The surface covered by this antibody Fv lay on a DUF4911 domain-containing protein from Actinomycetota. It comprised a set of strands bearing acidic, histidine and nonpolar side chains, an adjoining helical stretch, and loops rich in aspartate.

Target sequence: MPDRTTYEIVIRGRPSARLLRPLLDDFTFEHHDDGTTGLIGPVTDTAHLHGLLAHLASVNAEVISIAPLTDQSDHRPRSATP

Starting Fv: VH: QVQLVQSGAEVKKPGSSVKVSCKASGYTSNIYSISWVRQAPGQGLEYLGIIYIYSGRINYNEKFKGRVTITADKSTSTAYMELSSLRSEDTAVYYCARRPLRKLSSDYGMEVWGQGTMVTVSS VL: DVVMTQSPLSLPVTLGQPASISCRSSQSLLDWLEITQLYWFQQRPGQSPRRLIYKVSNRDSGVPDRFSGSGSGTDFTLKISRVEAEDVGVYYCMQSVQRPYTFGQGTKLEIK

Modelled complex:
């Protein structure tokens, strides 16, 4: 299993910091000009991703997109397929 | 050991355009943003815009919107800033600067700066 | 846009004496995460800017402890406890609470 993959999760609006608190230690937040918010951070496995999405759902955050991000400074092979 | 290395100085005529490159090296994470800032001779610092490398999102200072274009090539870790319709008042040193992306995301300052690219616009 | 106002704009100082630079913002620099987004940069003659202080009061790695930052809300200060010859240059404050990011006009520190 890869140790972690960085994801961008885009949600509608600008949720309060209180509602996003569990993500603050591990994620970067970016408010976009189109009124959406990007949450960028490490995801260790599928269960972790589902937990993040469950949290977002529990605070009624509307998820617009979910995408893994690729390392661009130093290319690394995927750890699952060396 | 993170470095931002910019392309060399340019001399341009009014009405032309310039494209300055900024290559990030020595960095192990691909999650960062590049800001562009300029400084006219003897003047202060002026923000032009930012590109978030990981998402490709861009924000321009509205003062320059329409004349400035910021791009990036993820495969080469290089950001570009192009300024069109050059005028003499665009003569400046153009800097790129990188914001580190830490887990807490509290550090939005410009931690690492490139060496600067002098752009001279003269007829 | 957030307006950043520095004073003084010119600061002649005798070697070994303290220096103080004020930065005032047109609005609070507290962001939605309750973090104050105020930064200080030093630009030595002929060089790129170098970050000295992040988030009001935190010195960057390699910045001498004679530099300190303080302030809250809209009023911020950079202090140099004992000015050295290498401190000559222009000092800028910057906010990153909202885009466009904006800088103060700069304070030119000179040895008199």
């Amino acid at each position: 299993m890869p140790d972690r993959t960085t994801y961008e999760i885009v949600i509608r609006g600008r949720p309060s910091a209180r509602l996003l608190r569990p993500l603050l230690d591990d994620f970067t937040f970016e408010h976009h000009d189109d009124g959406t918010t990007g949450l960028i951070g490490p995801v260790t496995d599928t269960a972790h991703l589902h937990g993040l999405l469950a949290h977002l759902a529990s605070v009624n955050a509307e998820v617009i997109s979910i995408a893994p991000l690729t390392d661009q400074s130093d290319h690394r092979p995927r750890s699952a397929t060396p | 050991q993170v470095q931002l290395v910019q392309s060399g100085a340019e001399v341009k005529k009014p009405g032309s355009s310039v494209k300055v490159s900024c290559k990030a090296s020595g960095y192990t994470s691909n999650i960062y943003s590049i800001s562009w800032v300029r400084q006219a001779p003897g003047q202060g610092l002026e923000y032009l815009g930012i590109i978030y490398i990981y998402s490709g999102r861009i924000n321009y200072n509205e003062k320059f919107k329409g004349r400035v274009t910021i791009t990036a090539d993820k495969s080469t870790s290089t950001a570009y800033m192009e300024l069109s319709s050059l005028r003499s008042e665009d003569t400046a040193v153009y800097y790129c600067a990188r914001r580190p992306l830490r887990k807490l995301s509290s550090d939005y300052g410009m931690e690492v700066w490139g060496q600067g690219t002098m752009v001279t616009v003269s007829s | 846009d957030v307006v950043m106002t520095q004073s003084p704009l010119s600061l002649p100082v005798t070697l070994g004496q303290p220096a103080s630079i004020s930065c005032r913002s047109s609005q609070s620099l507290l962001d939605w995460l309750e973090i104050t987004q105020l930064y200080w940069f030093q630009q030595r003659p002929g060089q790129s800017p170098r970050r000295l202080i992040y988030k009001v009061s935190n010195r960057d790695s390699g910045v001498p402890d004679r530099f300190s930052g303080s302030g809250s809300g809209t009023d911020f200060t950079l202090k140099i406890s004992r000015v050295e010859a290498e401190d000559v240059g222009v000092y800028y404050c910057m906010q990153s609470v909202q885009r466009p990011y904006t800088f103060g006009q700069g304070t030119k520190l000179e040895i008199k």

All structures were computed, and every binding outcome was inferred from them rather than measured. Residues are numbered sequentially along each chain, with VH and VL marking those of the binder. Each mutant was made from the best design so far and compared with it, and substitutions were carried forward only where stated.

With VH Tyr52Arg and VH Arg57Tyr, the predicted association with the target seemed to deteriorate. VH Tyr52 had rested against target Glu30, while VH Arg57 had packed against and hydrogen-bonded to target His32 and formed a salt bridge with Asp34. The mutant could not be placed reliably, so its contacts were unknown. Exchanging the ring and the positive charge may have separated each from its partners.

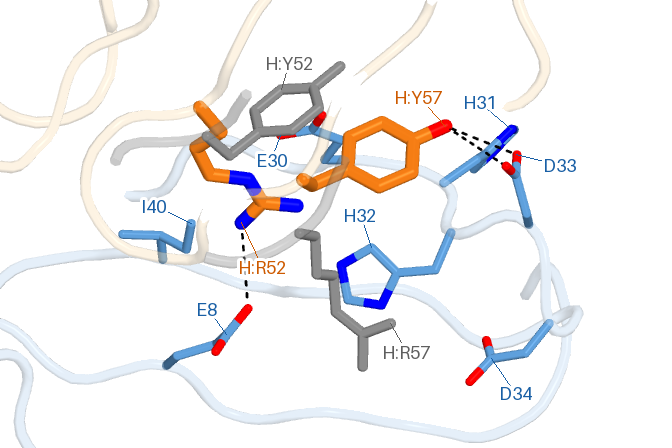
VH Arg57Tyr and Tyr52Arg near target Glu30, His32 and Asp34, with old side chains in gray, new ones in orange and target residues in blue. Throughout, dashed lines are the polar contacts of just the one model drawn; a bond that most other predictions lack is treated as absent in the text.

For the mutant carrying VH Ile53Val and VL Trp32Asn, predicted affinity roughly matched that of the best design so far. Neither residue at VH 53 engaged the target steadily. The VL tryptophan had lain against target Ser16, Leu20, Phe29 and His31; asparagine gave up this packing but still hydrogen-bonded to His31 and added a bond to the Arg14 backbone. The binder shifted, gaining a hydrogen bond from VH Ser29 to target Asp71 and a salt bridge from VH Arg57 to target Glu8, which may have offset the missing ring.

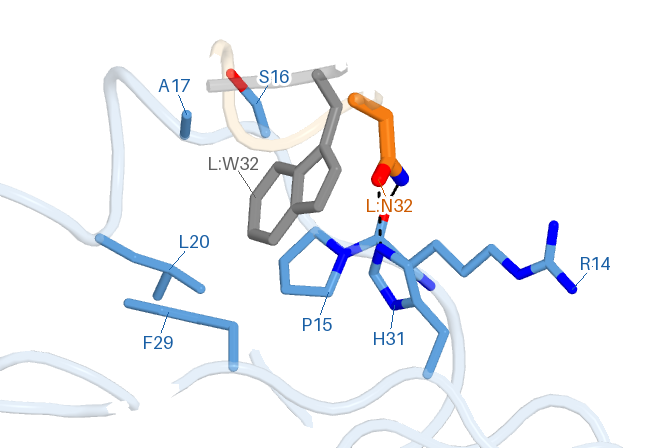
VL Trp32Asn among target Arg14, Ser16, Leu20, Phe29 and His31.

The VH Ser105Arg mutant showed essentially unchanged binding in the prediction. Serine had only grazed target Phe27 and Thr28, whereas arginine formed a salt bridge with Asp25, and VH Tyr52 gained a hydrogen bond to target Glu30. Surface charge pairs often repay little more than the cost of shedding water, which might explain the lack of benefit.

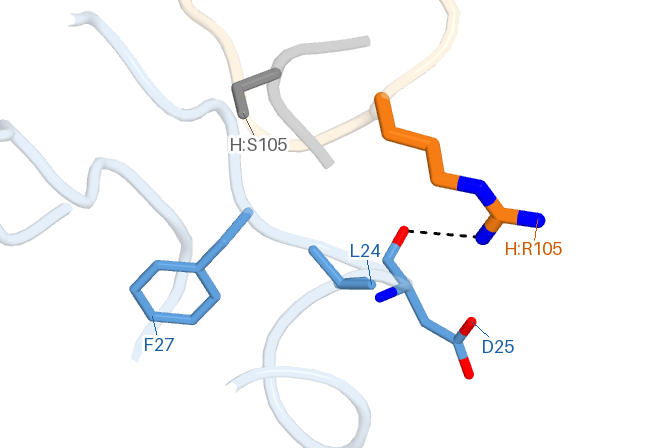
VH Ser105Arg beside target Leu24, Asp25 and Phe27, with the earlier binder superposed on the new pose.

Predicted binding by the VH Tyr32Arg mutant trailed that of the best design so far. The tyrosine had made no consistent contact with the target, and the mutant yielded no dependable complex, so contacts did not explain the loss. One possibility is that the ring supported the conformation of CDR-H1.

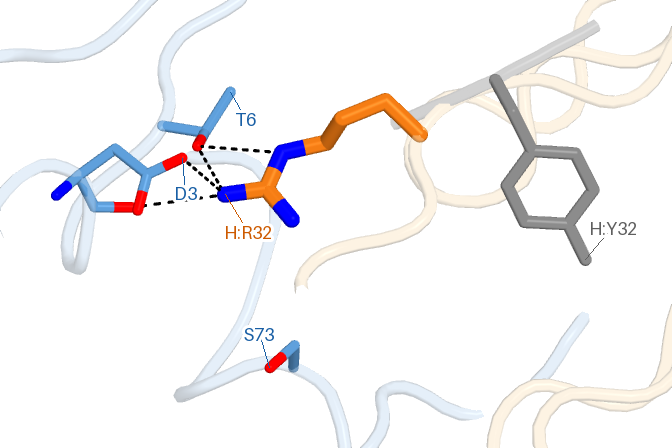
VH Tyr32Arg with target Asp3, Thr6 and Ser73.

With VH Arg102Leu and VH Leu104Asn, both in CDR-H3, the modelled association seemed to improve. Arginine at VH 102 had merely brushed target Thr28, whereas leucine settled against Thr6, plausibly a good match for the threonine methyl group. At VH 104, asparagine gave up the contact that leucine had made with target Asp25. The binder also moved, and VH Tyr54 lost its hydrogen bond to target Glu30. The effects of the two substitutions could not be separated, and both were carried forward.

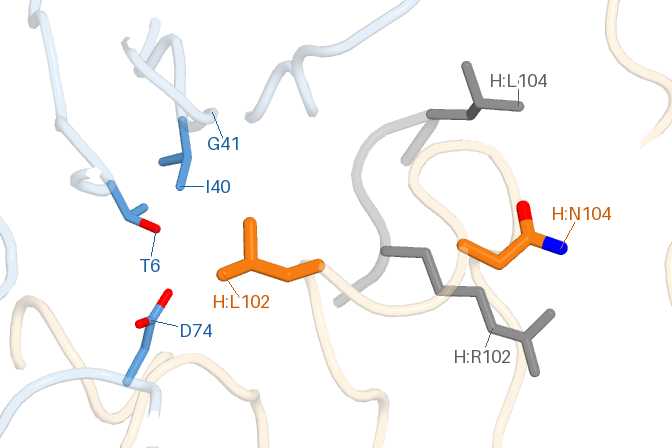
VH Arg102Leu and Leu104Asn with target Thr6, Ile40 and Asp74, the earlier binder overlaid on the new pose.

When VH Leu101Arg was paired with VL Arg99His, predicted affinity decreased sharply relative to the best design so far. VH Leu101 had sat at the margin of target Thr28 and Glu30. VL Arg99 had hydrogen-bonded to the backbone of target His31 and formed a salt bridge with Asp33, which a shorter, mostly neutral histidine would be unlikely to reproduce. No reliable binding mode emerged, however, and either substitution could have been responsible.

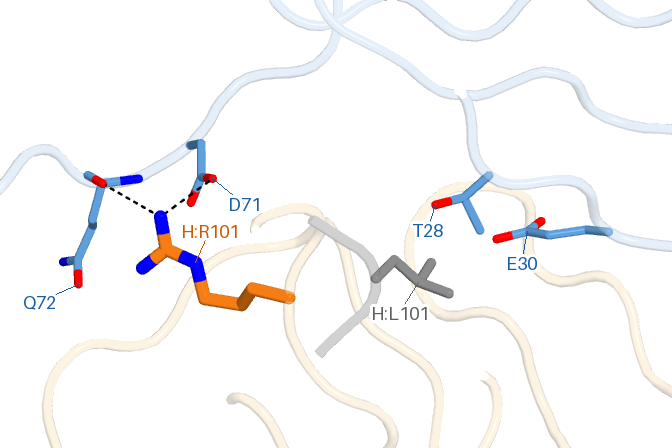
VH Leu101Arg with target Thr28, Glu30, Asp71 and Gln72.

The mutant combining VH Ser33Val and VL Leu33Lys showed improved predicted binding. VH 33 had no steady target contact before or after. The VL leucine had packed against target Ala17, Leu24 and Phe29; lysine stayed against Leu24 and hydrogen-bonded to the backbones of Leu24 and Phe27, while VL Trp32 lost contact with target Leu20. Lysine can offer a hydrocarbon stem to a nonpolar patch and an amine to nearby carbonyls, although an indirect benefit from the valine was also possible. Both substitutions were retained.

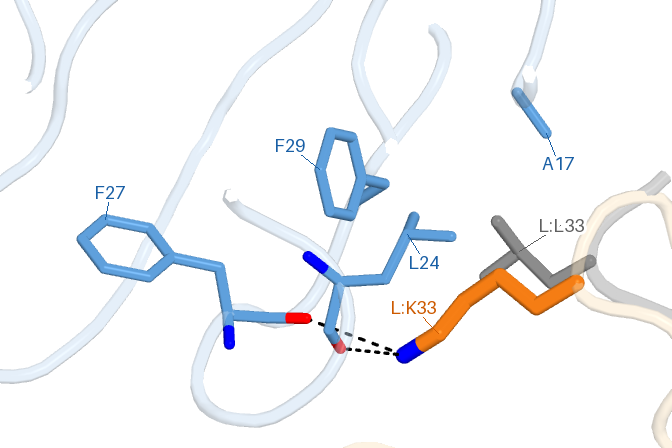
VL Leu33Lys among target Ala17, Leu24, Phe27 and Phe29.

Computed binding by the mutant with VH Arg57Leu and VH Arg99Lys fell far behind that of the best design so far. Both arginines had formed salt bridges, VH 57 with target Asp34 and VH 99 with target Glu30, and the former had also engaged His32. The mutant had no well-defined position on the target. Leucine removed one charge and lysine altered the reach and hydrogen-bonding geometry of the other, suggesting that at least one guanidinium group mattered on this acidic surface.

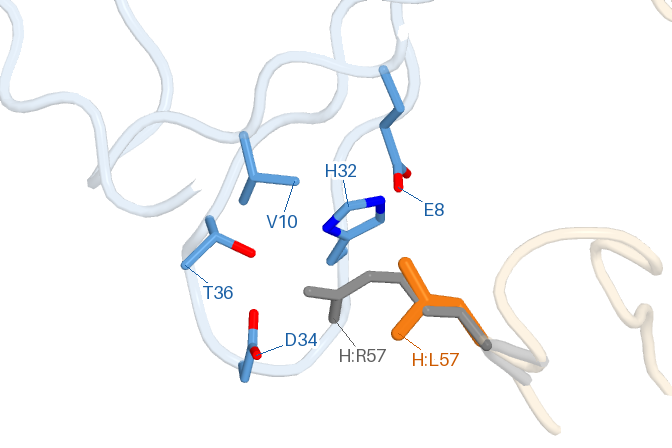
VH Arg57Leu near target Glu8, His32 and Asp34, with the mutant superposed on the earlier design's pose.

With VH Gly26Ala, Ser105Arg and Tyr108Glu, the predicted association seemed to deteriorate severely. VH Ser105 had hydrogen-bonded to the backbone of target Asp25, and VH Tyr108 had leaned on target Thr28 while bonding to the Phe29 backbone. Neither replacement held a steady contact, nor did either residue at VH 26. In the shifted complex, VH Leu101 moved from target Thr28 to Glu30, VH Tyr54 bonded to target Glu8, and VH Lys103 bonded to the target Leu24 backbone. These gains evidently fell short, perhaps because a carboxylate had replaced an aromatic ring near an already acidic surface.

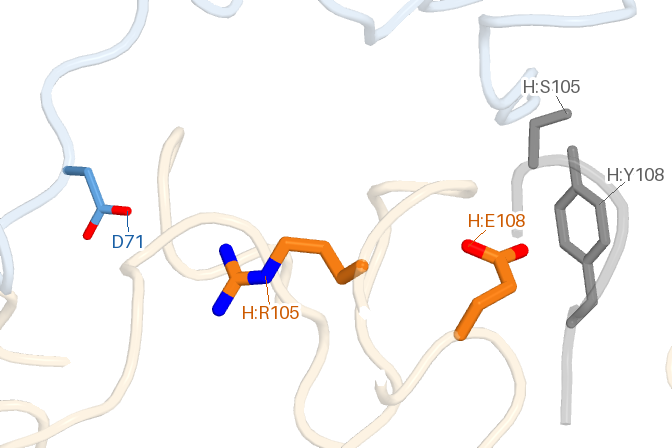
VH Ser105Arg and Tyr108Glu with target Asp71, the earlier binder overlaid on the new pose.

For VL Trp32Asn together with VL Arg99Tyr, modelled affinity decreased relative to the best design so far. The tryptophan had spanned target Ser16, Ala17, Leu24, Phe29 and His31, of which asparagine reached only Ala17. Tyrosine made no lasting contact in place of the arginine's bonds to target His31 and Asp33. Unlike the earlier mutant containing VL Trp32Asn, this one gained no polar contacts to set against the lost packing.

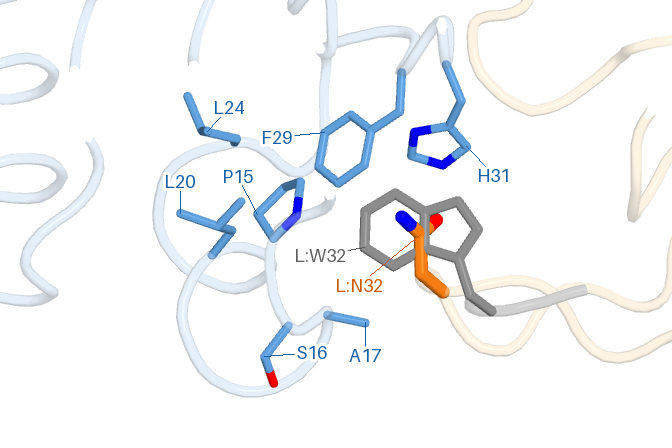
VL Trp32Asn among target Ser16, Ala17, Leu24, Phe29 and His31.

The mutant bearing VH Tyr27Leu and VH Asn30Gly showed about the same predicted binding as the best design so far. Neither side chain at VH 27 held onto the target. The asparagine had only skimmed target Thr70, Asp71 and Gln72, and glycine bonded to Asp71 through its own backbone. In this arrangement, the two original side chains apparently contributed little.

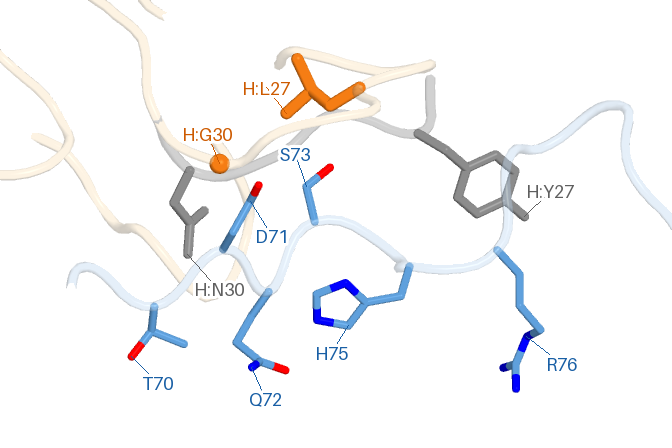
VH Asn30Gly and Tyr27Leu beside target Thr70, Asp71, Gln72 and Ser73.

Predicted binding by the mutant with VH Ile53Val, VL Ser96Arg and VL Arg99Tyr surpassed that of the best design so far. VH 53 and VL 96 made no steady target contact in either form, and the new tyrosine lay against target Asp33 in place of the arginine's salt bridge and hydrogen bond. The binder repositioned so that the backbones of VH Gly26 and Tyr27 bonded to target Asp74, and VH Tyr27 met target Ser73. In exchange, VH Ile31 left target Thr6, VH Tyr54 left target Ile40, and VH Asn59 lost its hydrogen bond to target Asp33. The benefit may therefore have come from the new seating of CDR-H1. All three substitutions were carried forward.

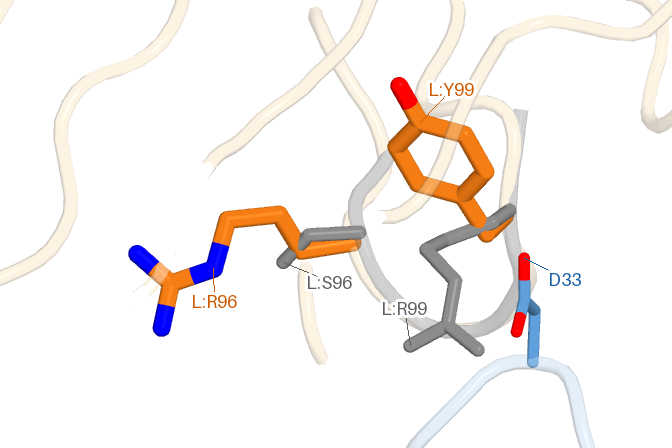
VL Arg99Tyr and Ser96Arg with target Asp33, the earlier binder superposed on the new pose.

With VH Thr28Lys, Tyr54Thr and Arg57Phe, the computed association seemed to deteriorate greatly. VH Thr28 had lightly touched target Asp71 to Ser73, VH Tyr54 had rested on target Leu69, and VH Arg57 had held target His32 and Asp34. The new complex was too uncertain to interpret. Phenylalanine cannot form a salt bridge and threonine lacks the reach of tyrosine, so either CDR-H2 change offered a plausible cause.

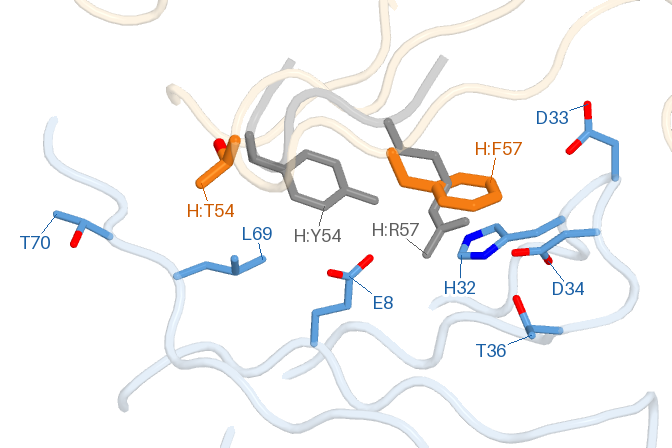
VH Arg57Phe and Tyr54Thr near target His32, Asp34 and Leu69.

On introduction of VH Asn30Leu and VH Leu102Gly, predicted affinity dropped far below that of the best design so far. By this stage VH Asn30 was hydrogen-bonded to the backbones of target Thr70 and Gln72. Leucine still packed against that loop and kept a main-chain bond to target Asp71, but lost the other hydrogen bonds. Glycine at VH 102 removed the packing against target Thr6 and Asp71. VH Gly26 and Tyr27 also lost their hold on target Ser73 and Asp74, so the grip on this loop appeared to loosen, although VH Tyr54 regained target Ile40.

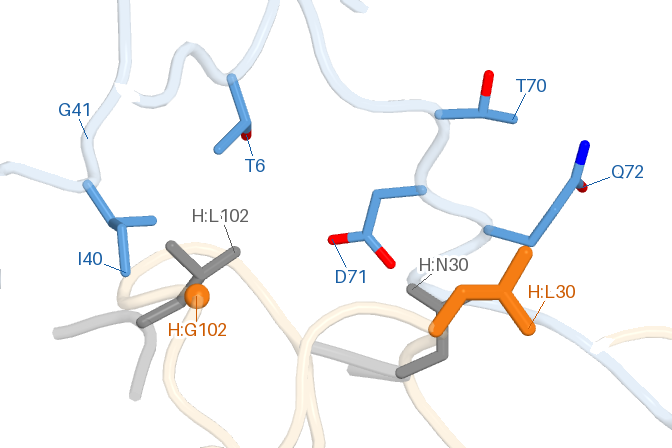
VH Asn30Leu and Leu102Gly with target Thr6, Thr70, Asp71 and Gln72.

The mutant carrying VH Asn59Phe, Leu102Phe and Tyr108Leu showed greatly reduced binding in the prediction. VH Asn59 had contacted target Asp33, VH Leu102 had fitted against target Thr6 and Asp71, and VH Tyr108 had by then only just reached target Thr28. No trustworthy placement was obtained. Crowding by the larger phenylalanines was conceivable, but so was a loss of support from the tyrosine.

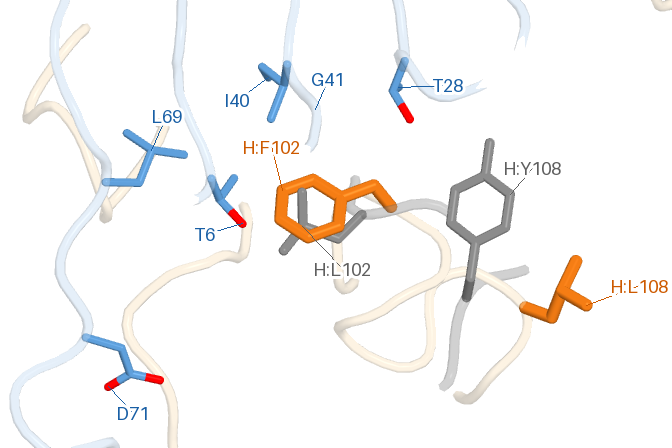
VH Leu102Phe and Tyr108Leu with target Thr6, Thr28, Ile40 and Asp71.

Modelled binding by the VL Lys33Ile mutant exceeded that of the best design so far. Lysine had by then lain against target Ala17 and Phe29 and bonded to the Phe29 backbone; isoleucine kept only the packing against Phe29. VL Trp32 lost its own contact with that ring, while VL Glu34 reached target Ala17 and VH Tyr54 bonded to target Glu8. A branched hydrocarbon may have suited this nonpolar patch better than a charged side chain, though the surrounding adjustments could also have helped. The substitution was kept.

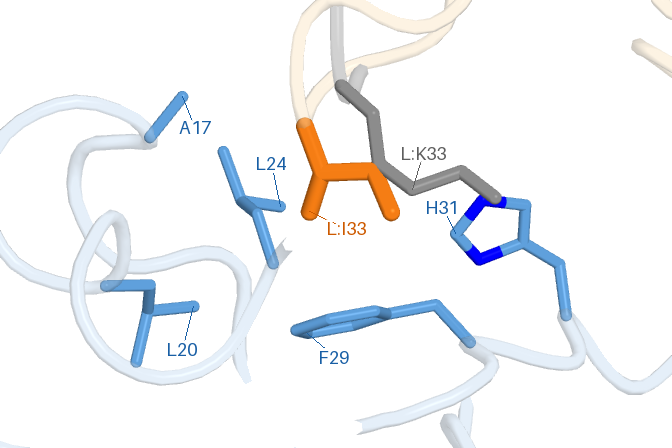
VL Lys33Ile among target Ala17, Leu20, Leu24, Phe29 and His31.

This mutant was the best design overall, with a confidently modelled interface and predicted binding far better than that of the starting Fv. It carried VH Ser33Val, Ile53Val, Arg102Leu and Leu104Asn, together with VL Leu33Ile, Ser96Arg and Arg99Tyr.

Final Fv: VH: QVQLVQSGAEVKKPGSSVKVSCKASGYTSNIYVISWVRQAPGQGLEYLGIIYVYSGRINYNEKFKGRVTITADKSTSTAYMELSSLRSEDTAVYYCARRPLLKNSSDYGMEVWGQGTMVTVSS VL: DVVMTQSPLSLPVTLGQPASISCRSSQSLLDWIEITQLYWFQQRPGQSPRRLIYKVSNRDSGVPDRFSGSGSGTDFTLKISRVEAEDVGVYYCMQRVQYPYTFGQGTKLEIK

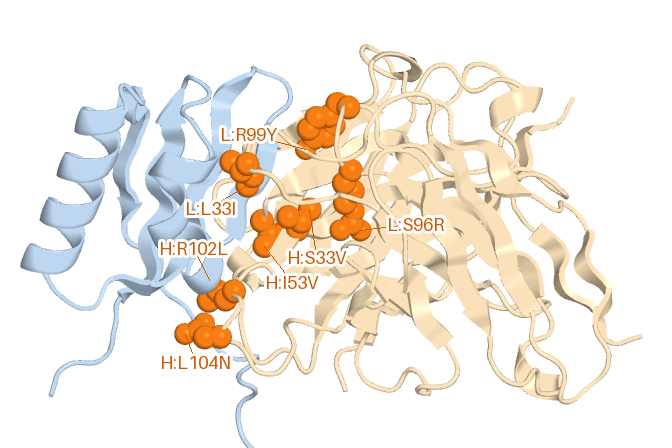
The complete final complex, with the target in pale blue, the binder in pale orange and side chains that differ from the start as orange spheres.

Taken together, the predictions favored a binder that engaged three parts of the target. Along the acidic stretch from target Glu30 to Asp34, they favored arginines at VH 57 and VH 99 for salt bridges, flanked by tyrosines at VH 52 and VL 99. Every mutant that replaced VH Arg57 fared worse, although each carried other substitutions. On the patch around target Leu20, Phe29 and His31, they favored an aliphatic residue at VL 33, where isoleucine outperformed lysine in a direct comparison, and less clearly a tryptophan at VL 32. Around target Thr6 and the loop from Leu69 to Asp74, they favored a medium-sized nonpolar side chain at VH 102, a hydrogen-bonding asparagine at VH 30, a tyrosine at VH 54 and close approach of the CDR-H1 backbone.

The predictions disfavored arginine in place of VH Tyr32, as well as combinations that removed VH Tyr108 or put glycine or phenylalanine at VH 102. Despite the acidity of the target surface, added positive charge was not enough to improve predicted binding, and arginine appeared most useful where it met a specific carboxylate within the packed interface.